# Nanobody substitutions against a Xanthomonadales methyltransferase

The target was methylated-DNA--protein-cysteine methyltransferase from Xanthomonadales.

Target sequence: MLTRNMKSTPTTPEQRILAAIRAVPRGQVAGYGAIARRAGLPGRARLVARILGQNEDPGLPWHRILRSDGRIAFPPESAEFAEQCRRLRADGVEPRNGRVRMPEDEGTLDAALWAPR

Starting nanobody: QVQLVESGGGLVQPGGSLRLSCAASGFFFYLSDINWVRQPPGKGLEWVSAIYALDGITYYADSVEGRFTIIRDNDKKMVYLQMTSLKTEDTAVYYCARVRGDSPPSDASTIDPEGQGTQVTVSS

Structure prediction before any mutation:
């Protein structure tokens, strides 16, 4: 029988990021940079993207995560773009030209992450 | 589901060139950082190169820097390894794999190849 000990179960960066993503409620969105900051990992937006890219939990609300400028990160003609739009609409969030209005504190938190296409 | 399929290997002479391909499916390719790793005959995995998603930053092992170029094509969901100035020491099975978790790209011990690999043989 295992006894849980706070010192023996530290929250990893991945666990903190997944928790921050899960905390985004239906009808709201967050940027990759904001998720990193909320996870206590400011500047780690790349890690957020990596964890989303490897996610195997079908219940993770990955569709609520956008670039800080409100753009969907997937290419516009991709199946992933279309699916994100579908899930956002089911949440009551309407993307317009692949862009969603972001919370004011998003700014350009992750702008440096996104290379020109 | 998740697949990374390597191709383009072959037999070349020292100083020759090859371009390896990695076809990806079954995951969010556009968000995924991708490695090339290799396994020389009778040896363990050795990290070769990585390309980050999104901003496209590239990294190379010292032994291949200046000779190999990693390239990402998001539209085709492909990663390539352009190899030039090949040496006999480059002989190996080459694999592409996703960079996992919070691991640095150069830590081959945390990389699990997901395909069959493609053989590169550099011999006189």
């Amino acid at each position: 029988m295992l006894t849980r000990n706070m010192k023996s179960t530290p929250t990893t960066p991945e666990q903190r990021i997944l928790a921050a993503i899960r905390a985004v409620p239906r009808g709201q969105v967050a940027g990759y940079g904001a998720i990193a900051r909320r996870a206590g990992l400011p500047g780690r937006a790349r890690l957020v993207a990596r964890i989303l890219g490897q996610n195997e939990d079908p219940g993770l609300p990955w569709h609520r995560i956008l670039r800080s400028d409100g753009r969907i990160a997937f290419p516009p003609e991709s199946a992933e773009f279309a699916e994100q739009c579908r899930r956002l609409r089911a949440d009551g969030v309407e993307p317009r030209n692949g862009r969603v209005r972001m919370p004011e504190d998003e700014g350009t938190l992750d702008a440096a992450l996104w290379a020109p296409r | 589901q998740v697949q990374l399929v390597e191709s383009g290997g072959g037999l070349v002479q020292p100083g020759g060139s090859l371009r390896l391909s990695c076809a990806a499916s079954g995951f969010f390719f556009y968000l995924s950082d991708i490695n090339w790793v290799r396994q020389p005959p009778g040896k363990g995995l050795e990290w070769v190169s990585a390309i980050y998603a999104l901003d496209g930053i590239t990294y190379y092992a010292d032994s291949v820097e200046g000779r190999f170029t990693i390239i990402r094509d998001n539209d085709k969901k492909m990663v390539y390894l352009q190899m030039t100035s090949l040496k006999t020491e480059d002989t190996a099975v080459y694999y592409c794999a996703r960079v996992r978790g919070d691991s640095p790209p150069s830590d081959a011990s945390t990389i699990d190849p997901e395909g069959q690999g493609t053989q590169v043989t550099v011999s006189s």

All structures, and all judgments of whether a substitution helped, hurt or preserved binding, were computed rather than measured.

## F28->N

The first variant put asparagine at binder F28, whose ring lay against target G53, W62, F74 and E80. Predicted binding fell sharply relative to the starting design, which remained the reference. No reliable pose emerged; a small polar amide was probably a poor partner for this largely aromatic patch.

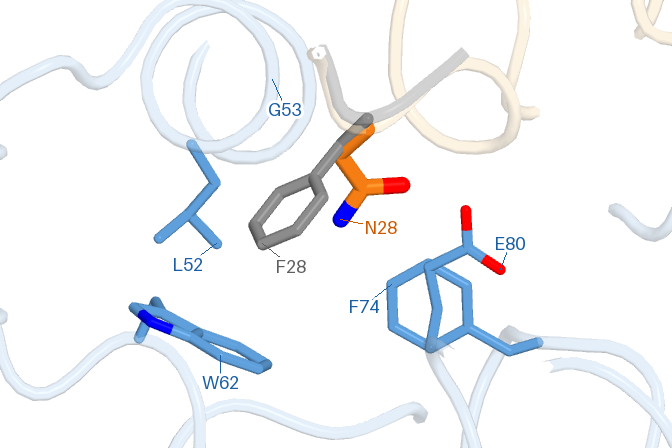
F28->N, with the old side chain gray, the new one orange, and target L52, G53, W62, F74 and E80 blue. The close-ups each come from a single predicted structure, whose polar contacts are dashed; the description keeps to bonds found in a majority of the models.

## D33->E, R100->S and G101->T

Binder D33 formed a salt bridge with target R50, R100 rested on target Q54, and G101 made backbone hydrogen bonds to both. The binder bearing D33->E, R100->S and G101->T was predicted to underperform the reference badly. Its placement was uncertain. A longer acid or a branched residue replacing glycine could have disturbed the fit around R50, but neither was tested alone.

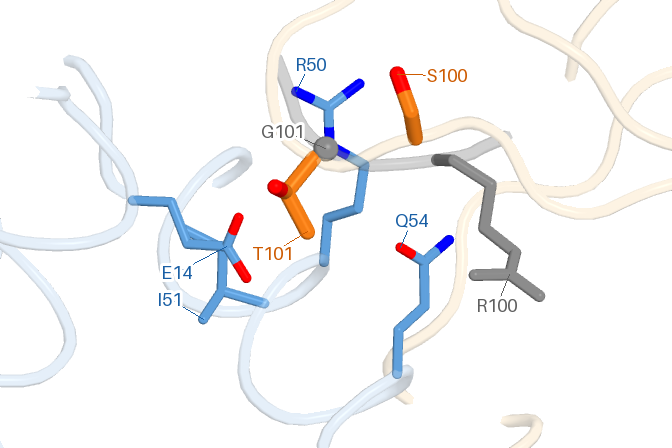
G101->T and R100->S beside target E14, R50, I51 and Q54.

## F27->P

Proline replaced binder F27, which only grazed target G53 and E80. On the prediction, I'd call this a heavy loss against the reference. The complex could not be modelled confidently. With so little direct contact at stake, I suspect proline distorted the loop carrying binder F28.

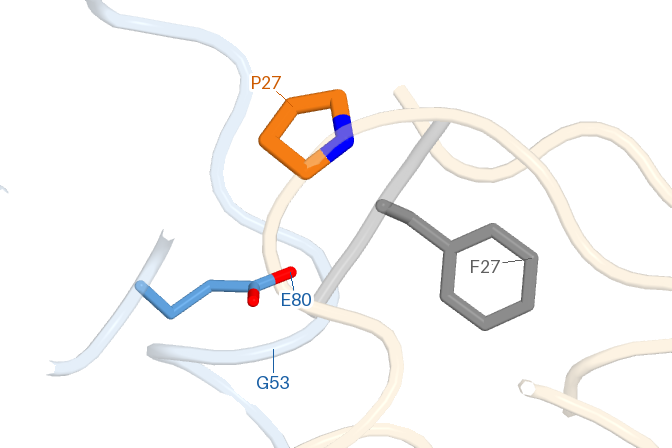
F27->P near target G53 and E80.

## F28->M, D102->T and P105->I

Binder F28 covered target G53, W62, F74 and E80; D102 paired with target R44 and touched L47; P105 had no stable partner. Together, F28->M, D102->T and P105->I stood above the reference in predicted binding and were carried forward.

M28 kept target G53 and W62, T102 met target E14 and L47 without the salt bridge, and I105 remained unengaged. Binder L31 and L54 gained target Y32, and L54 also gained A45 while losing L113. Binder A53 lost its backbone hydrogen bond to target R46. Better nonpolar packing may have outweighed the lost polar contacts, though no single substitution can take the credit.

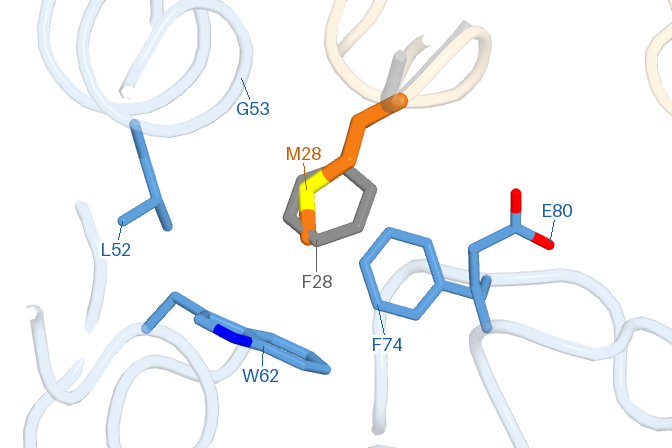
F28->M among target L52, G53, W62, F74 and E80.

## S103->I

Binder S103, which made a backbone hydrogen bond to target R50, became isoleucine. Binding was expected to drop far below that of the new reference. The hydrogen bond survived, but binder L54 lost target A45 and binder I57 lost target R46, suggesting that the added bulk shifted the nanobody's seating.

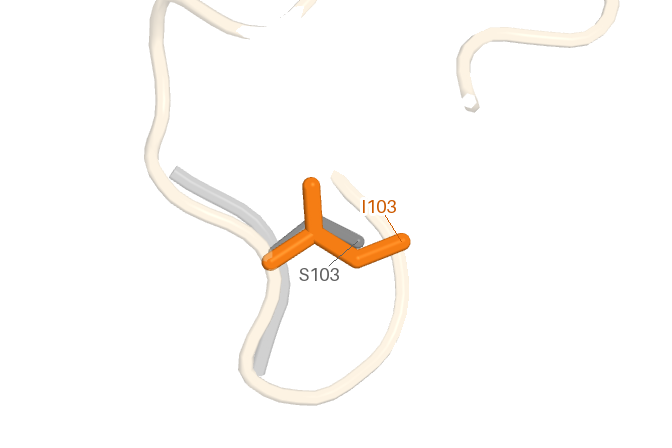
S103->I, with no target residue close enough to draw.

## Y30->K, D55->I and T102->G

Binder Y30 lay along target F74, P75, S78 and E80, D55 paired with target R46, and T102 touched target E14 and L47. With Y30->K, D55->I and T102->G, the modelled binder fared far worse than the reference. It had no dependable pose. Removing the acid facing R46 was one plausible cause among the three changes.

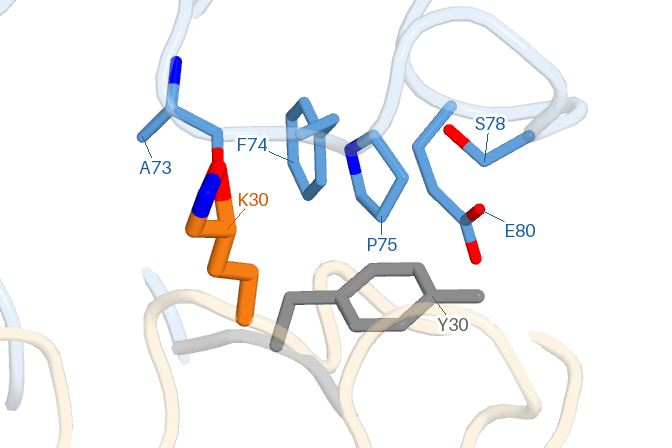
Y30->K beside target A73, F74, P75, S78 and E80.

## R100->N

Asparagine replaced binder R100, which by now only brushed target Q54. I'd count this as a large predicted loss. N100 brushed Q54 too, and binder L54 slipped off target A45; these small differences hardly explained the size of the drop.

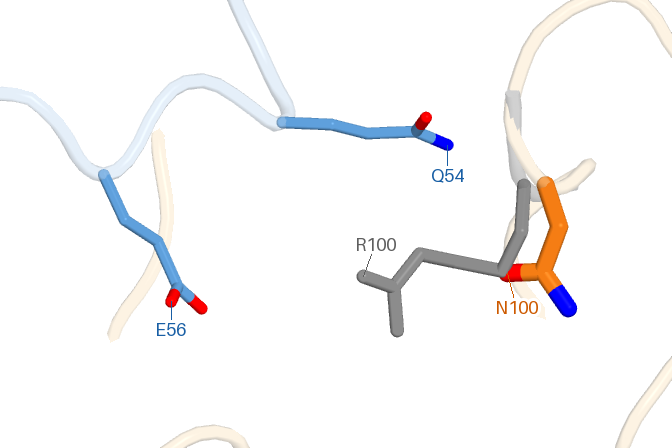
R100->N near target Q54 and E56.

## M28->Y, D33->W and L54->Y

Aromatics replaced binder M28, which touched target G53 and W62; D33, the partner of target R50; and L54, which contacted target Y32, A45, A49 and R67. The set ranked far below the reference in computed binding. No convincing pose was found. Crowding and removal of the salt bridge were both likely, but could not be separated.

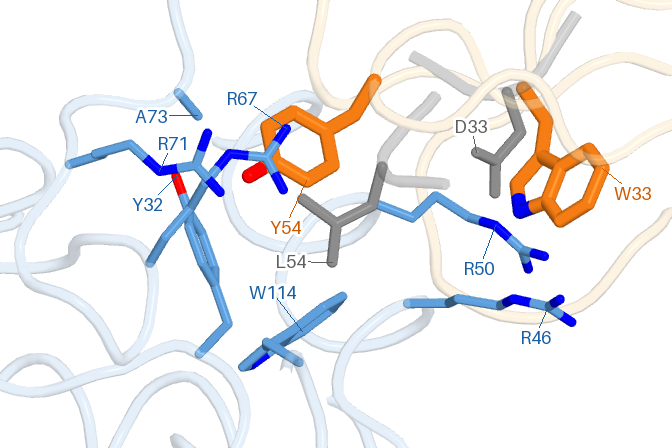
L54->Y and D33->W overlaid on the reference pose, with target residues including Y32, R46, R50 and R67.

## Y30->W, L54->F and D55->E

This variant enlarged binder Y30, beside target F74 and P75; L54, against target Y32, A45 and A49; and D55, paired with target R46. Expected binding decreased steeply from the reference, and the binding mode was unresolved. Each residue kept its broad chemical character, so size or shape may have been the problem.

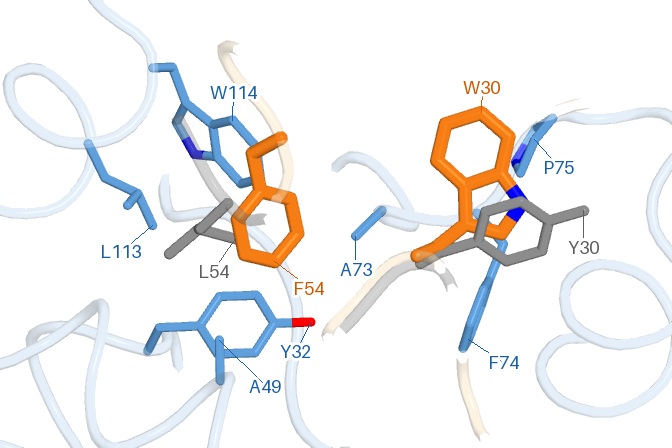
L54->F and Y30->W with target residues including Y32, A49, F74 and P75.

## I57->G

Binder I57 leaned on target R46 and was reduced to glycine. The resulting binder trailed the reference by a wide predicted margin. G57 made no lasting contact, binder L31 lost target Y32, and binder L54 lost target A45 and its backbone hydrogen bond to R67. The isoleucine seemed to brace more of the interface than it touched.

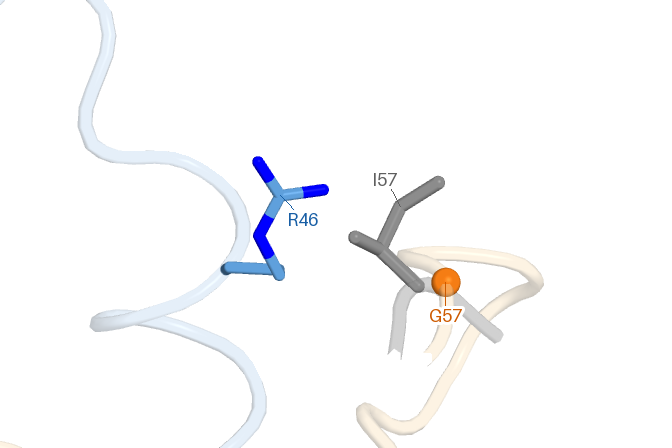
I57->G beside target R46.

## M28->L, D55->R and R100->N

Binder M28 sat on target G53 and W62, D55 paired with target R46, and R100 skimmed target Q54. I'd call M28->L, D55->R and R100->N a major setback for predicted binding. The pose was unreliable. Arginine facing R46 would invite charge repulsion, although R100->N had already been costly alone.

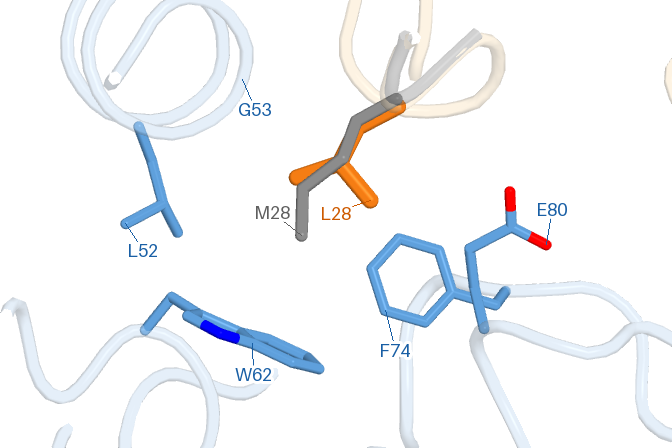
M28->L overlaid on the reference pose, with target L52, G53, W62, F74 and E80.

## L31->Y

Tyrosine replaced binder L31, which nestled among target Y32, A49, L52, G53 and F74. Its computed standing was far beneath the reference, with no trustworthy placement. A site that enclosed leucine so closely probably lacked room for a ring and its hydroxyl.

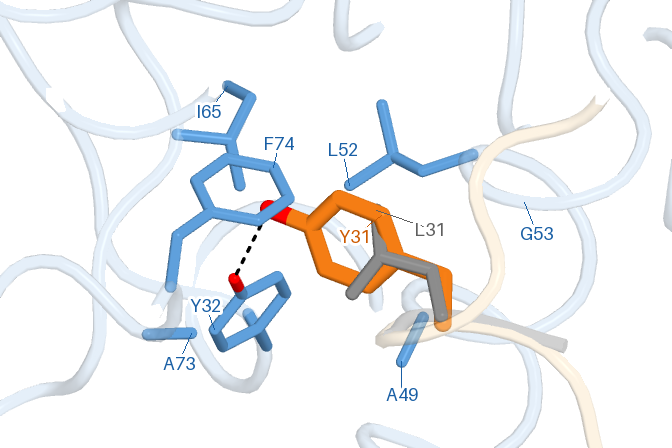
L31->Y among target residues including Y32, A49, L52, G53 and F74.

## I57->W, Y59->D and V99->Y

Binder I57 contacted target R46, which Y59 scarcely reached, while V99 lay on target R50 and made a backbone hydrogen bond to Q54. With I57->W, Y59->D and V99->Y, binding was predicted to weaken greatly. The new contacts could not be assigned; two large rings replacing compact aliphatic groups may have obstructed the fit.

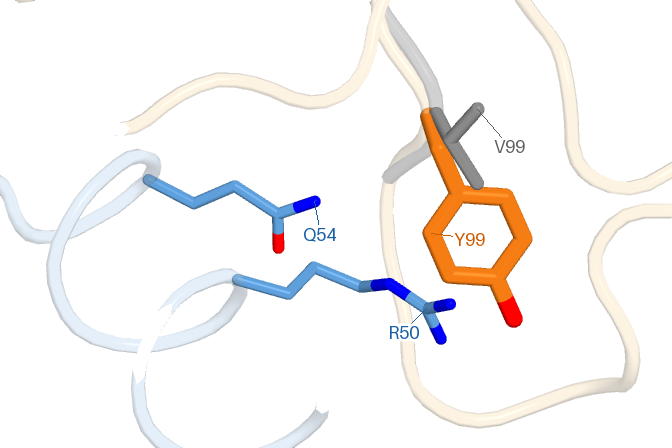
V99->Y beside target R50 and Q54.

## T102->N

Binder T102, in contact with target E14 and L47, became asparagine. This binder underperformed the reference in the prediction, though less severely than the earlier losses. N102 kept L47 and exchanged E14 for target P13, while binder L54 lost target A45. Threonine's methyl group perhaps suited L47 better than an amide did.

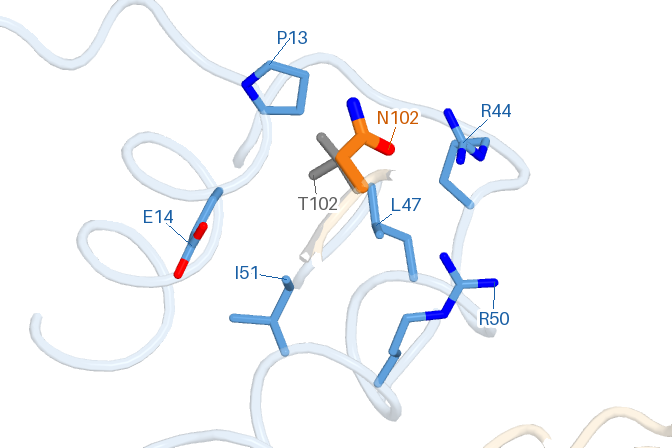
T102->N with target residues including P13, E14 and L47.

## A53->G

Glycine replaced binder A53, which no longer had a consistent target partner. I'd call this a winner for predicted binding, and it joined the reference. The glycine made no steady contact either, but binder M28 now reached target F74. Extra backbone freedom may have let the neighboring loops settle more closely.

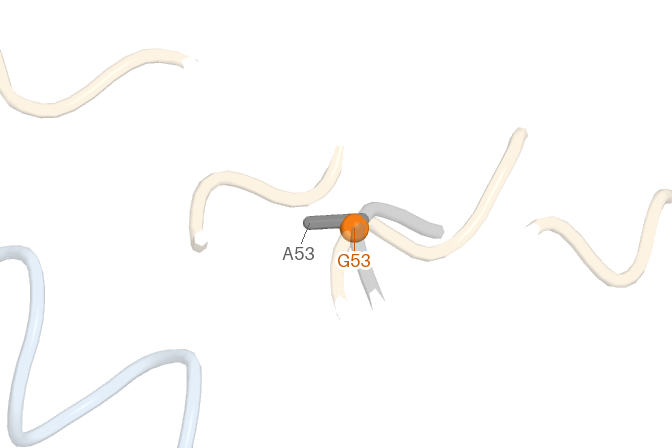
A53->G, with no target residue within drawing distance.

## Y30->A

Binder Y30, spread across target F74, P75, S78 and E80, was trimmed to alanine. The variant ranked above the reference in computed binding and replaced it. A30 retained only F74. Binder N74 gained target P75 and binder L54 gained target R46, while binder L31 lost target L52. Despite its contacts, the tyrosine may have held neighboring residues away from the surface.

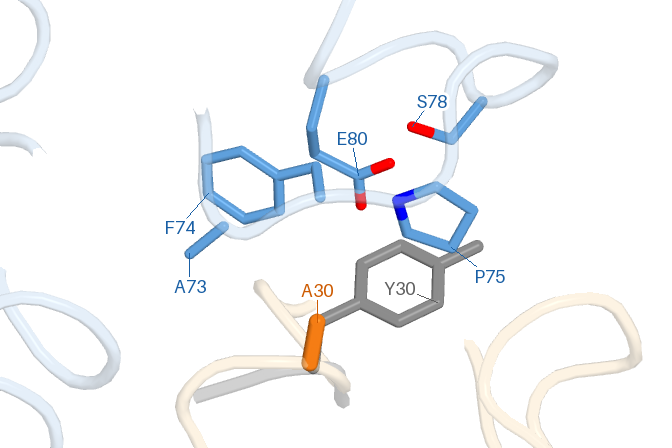
Y30->A beside target A73, F74, P75, S78 and E80.

## D33->S, R98->S and R100->G

Binder D33 held its salt bridge to target R50, R98 had no regular target contact, and R100 lightly touched target R50 and Q54. After D33->S, R98->S and R100->G, expected binding was much lower than the reference's. Neither serine engaged the target, G100 stayed marginal, and binder L54 lost target R46. The missing salt bridge was the obvious suspect, but removing either arginine could also have mattered.

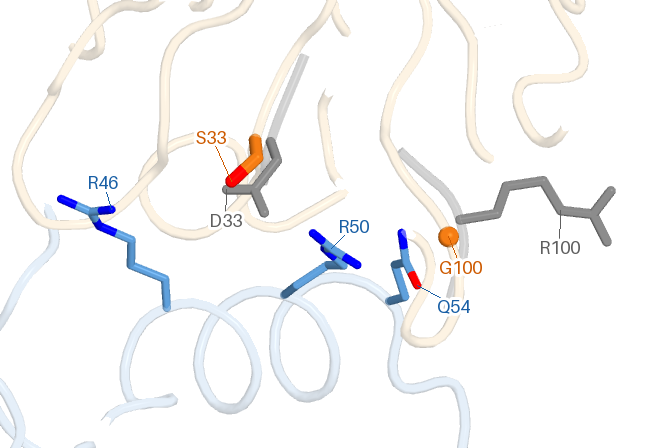
D33->S and R100->G near target R46, R50 and Q54.

## L54->E

Glutamate replaced binder L54, which fitted against target Y32, A45, R46 and A49 and made a backbone hydrogen bond to R67. This binder was predicted to fall far short of the reference. E54 kept R46, A49 and the hydrogen bond but lost Y32 and A45, while binder L31 regained target L52. Even with arginines nearby, the site apparently preferred leucine's nonpolar shape to a charge.

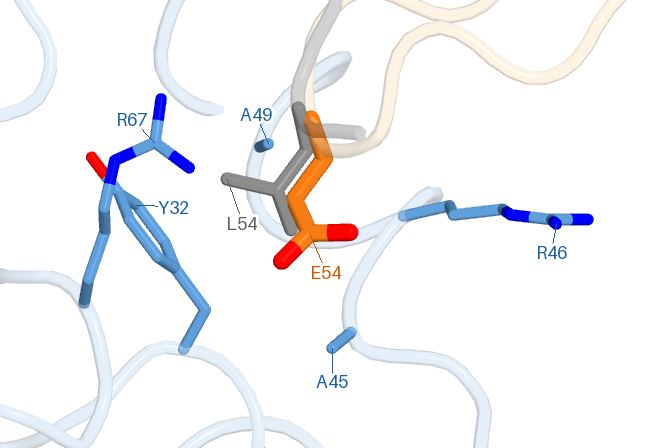
L54->E among target Y32, A45, R46, A49 and R67.

## The resulting design and the target's preferences

The best design carried F28->M, Y30->A, A53->G, D102->T and P105->I. It was predicted to bind far better than the start, with a confidently modelled interface.

Final nanobody: QVQLVESGGGLVQPGGSLRLSCAASGFMFALSDINWVRQPPGKGLEWVSAIYGLDGITYYADSVEGRFTIIRDNDKKMVYLQMTSLKTEDTAVYYCARVRGTSPISDASTIDPEGQGTQVTVSS

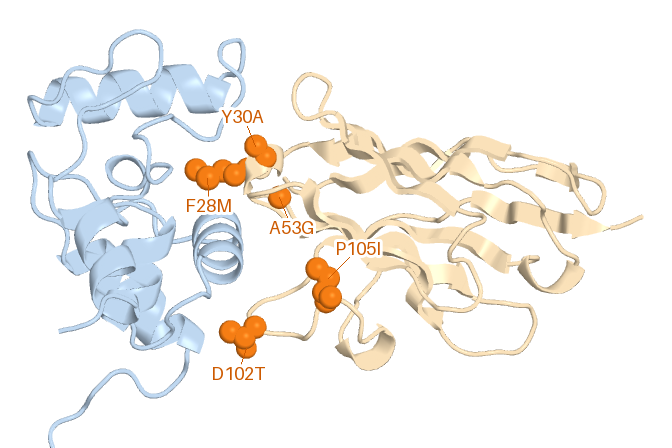
The final complex, with the target pale blue, the binder pale orange and the substituted side chains as orange spheres.

The predictions favored medium-sized hydrophobic side chains at binder M28, L31 and L54, covering target Y32, A49, G53, W62 and F74. They also favored keeping short acids at binder D33 and D55, opposite target R50 and R46, although neither was changed alone. Binder Y52 and I57 flanked R46, and binder K77 paired with target E80. Binder V99, G101 and S103 supplied backbone hydrogen bonds around target R50 and Q54. Small residues were preferred at binder positions 30 and 53, and threonine over asparagine at 102.

Within the binder, the predictions argued against proline at 27, asparagine at 28 or 100, an acid at 54, more bulk at 31 or 103, and stripping the side chain from 57. Every variant that introduced a larger aromatic residue was also predicted to bind much worse.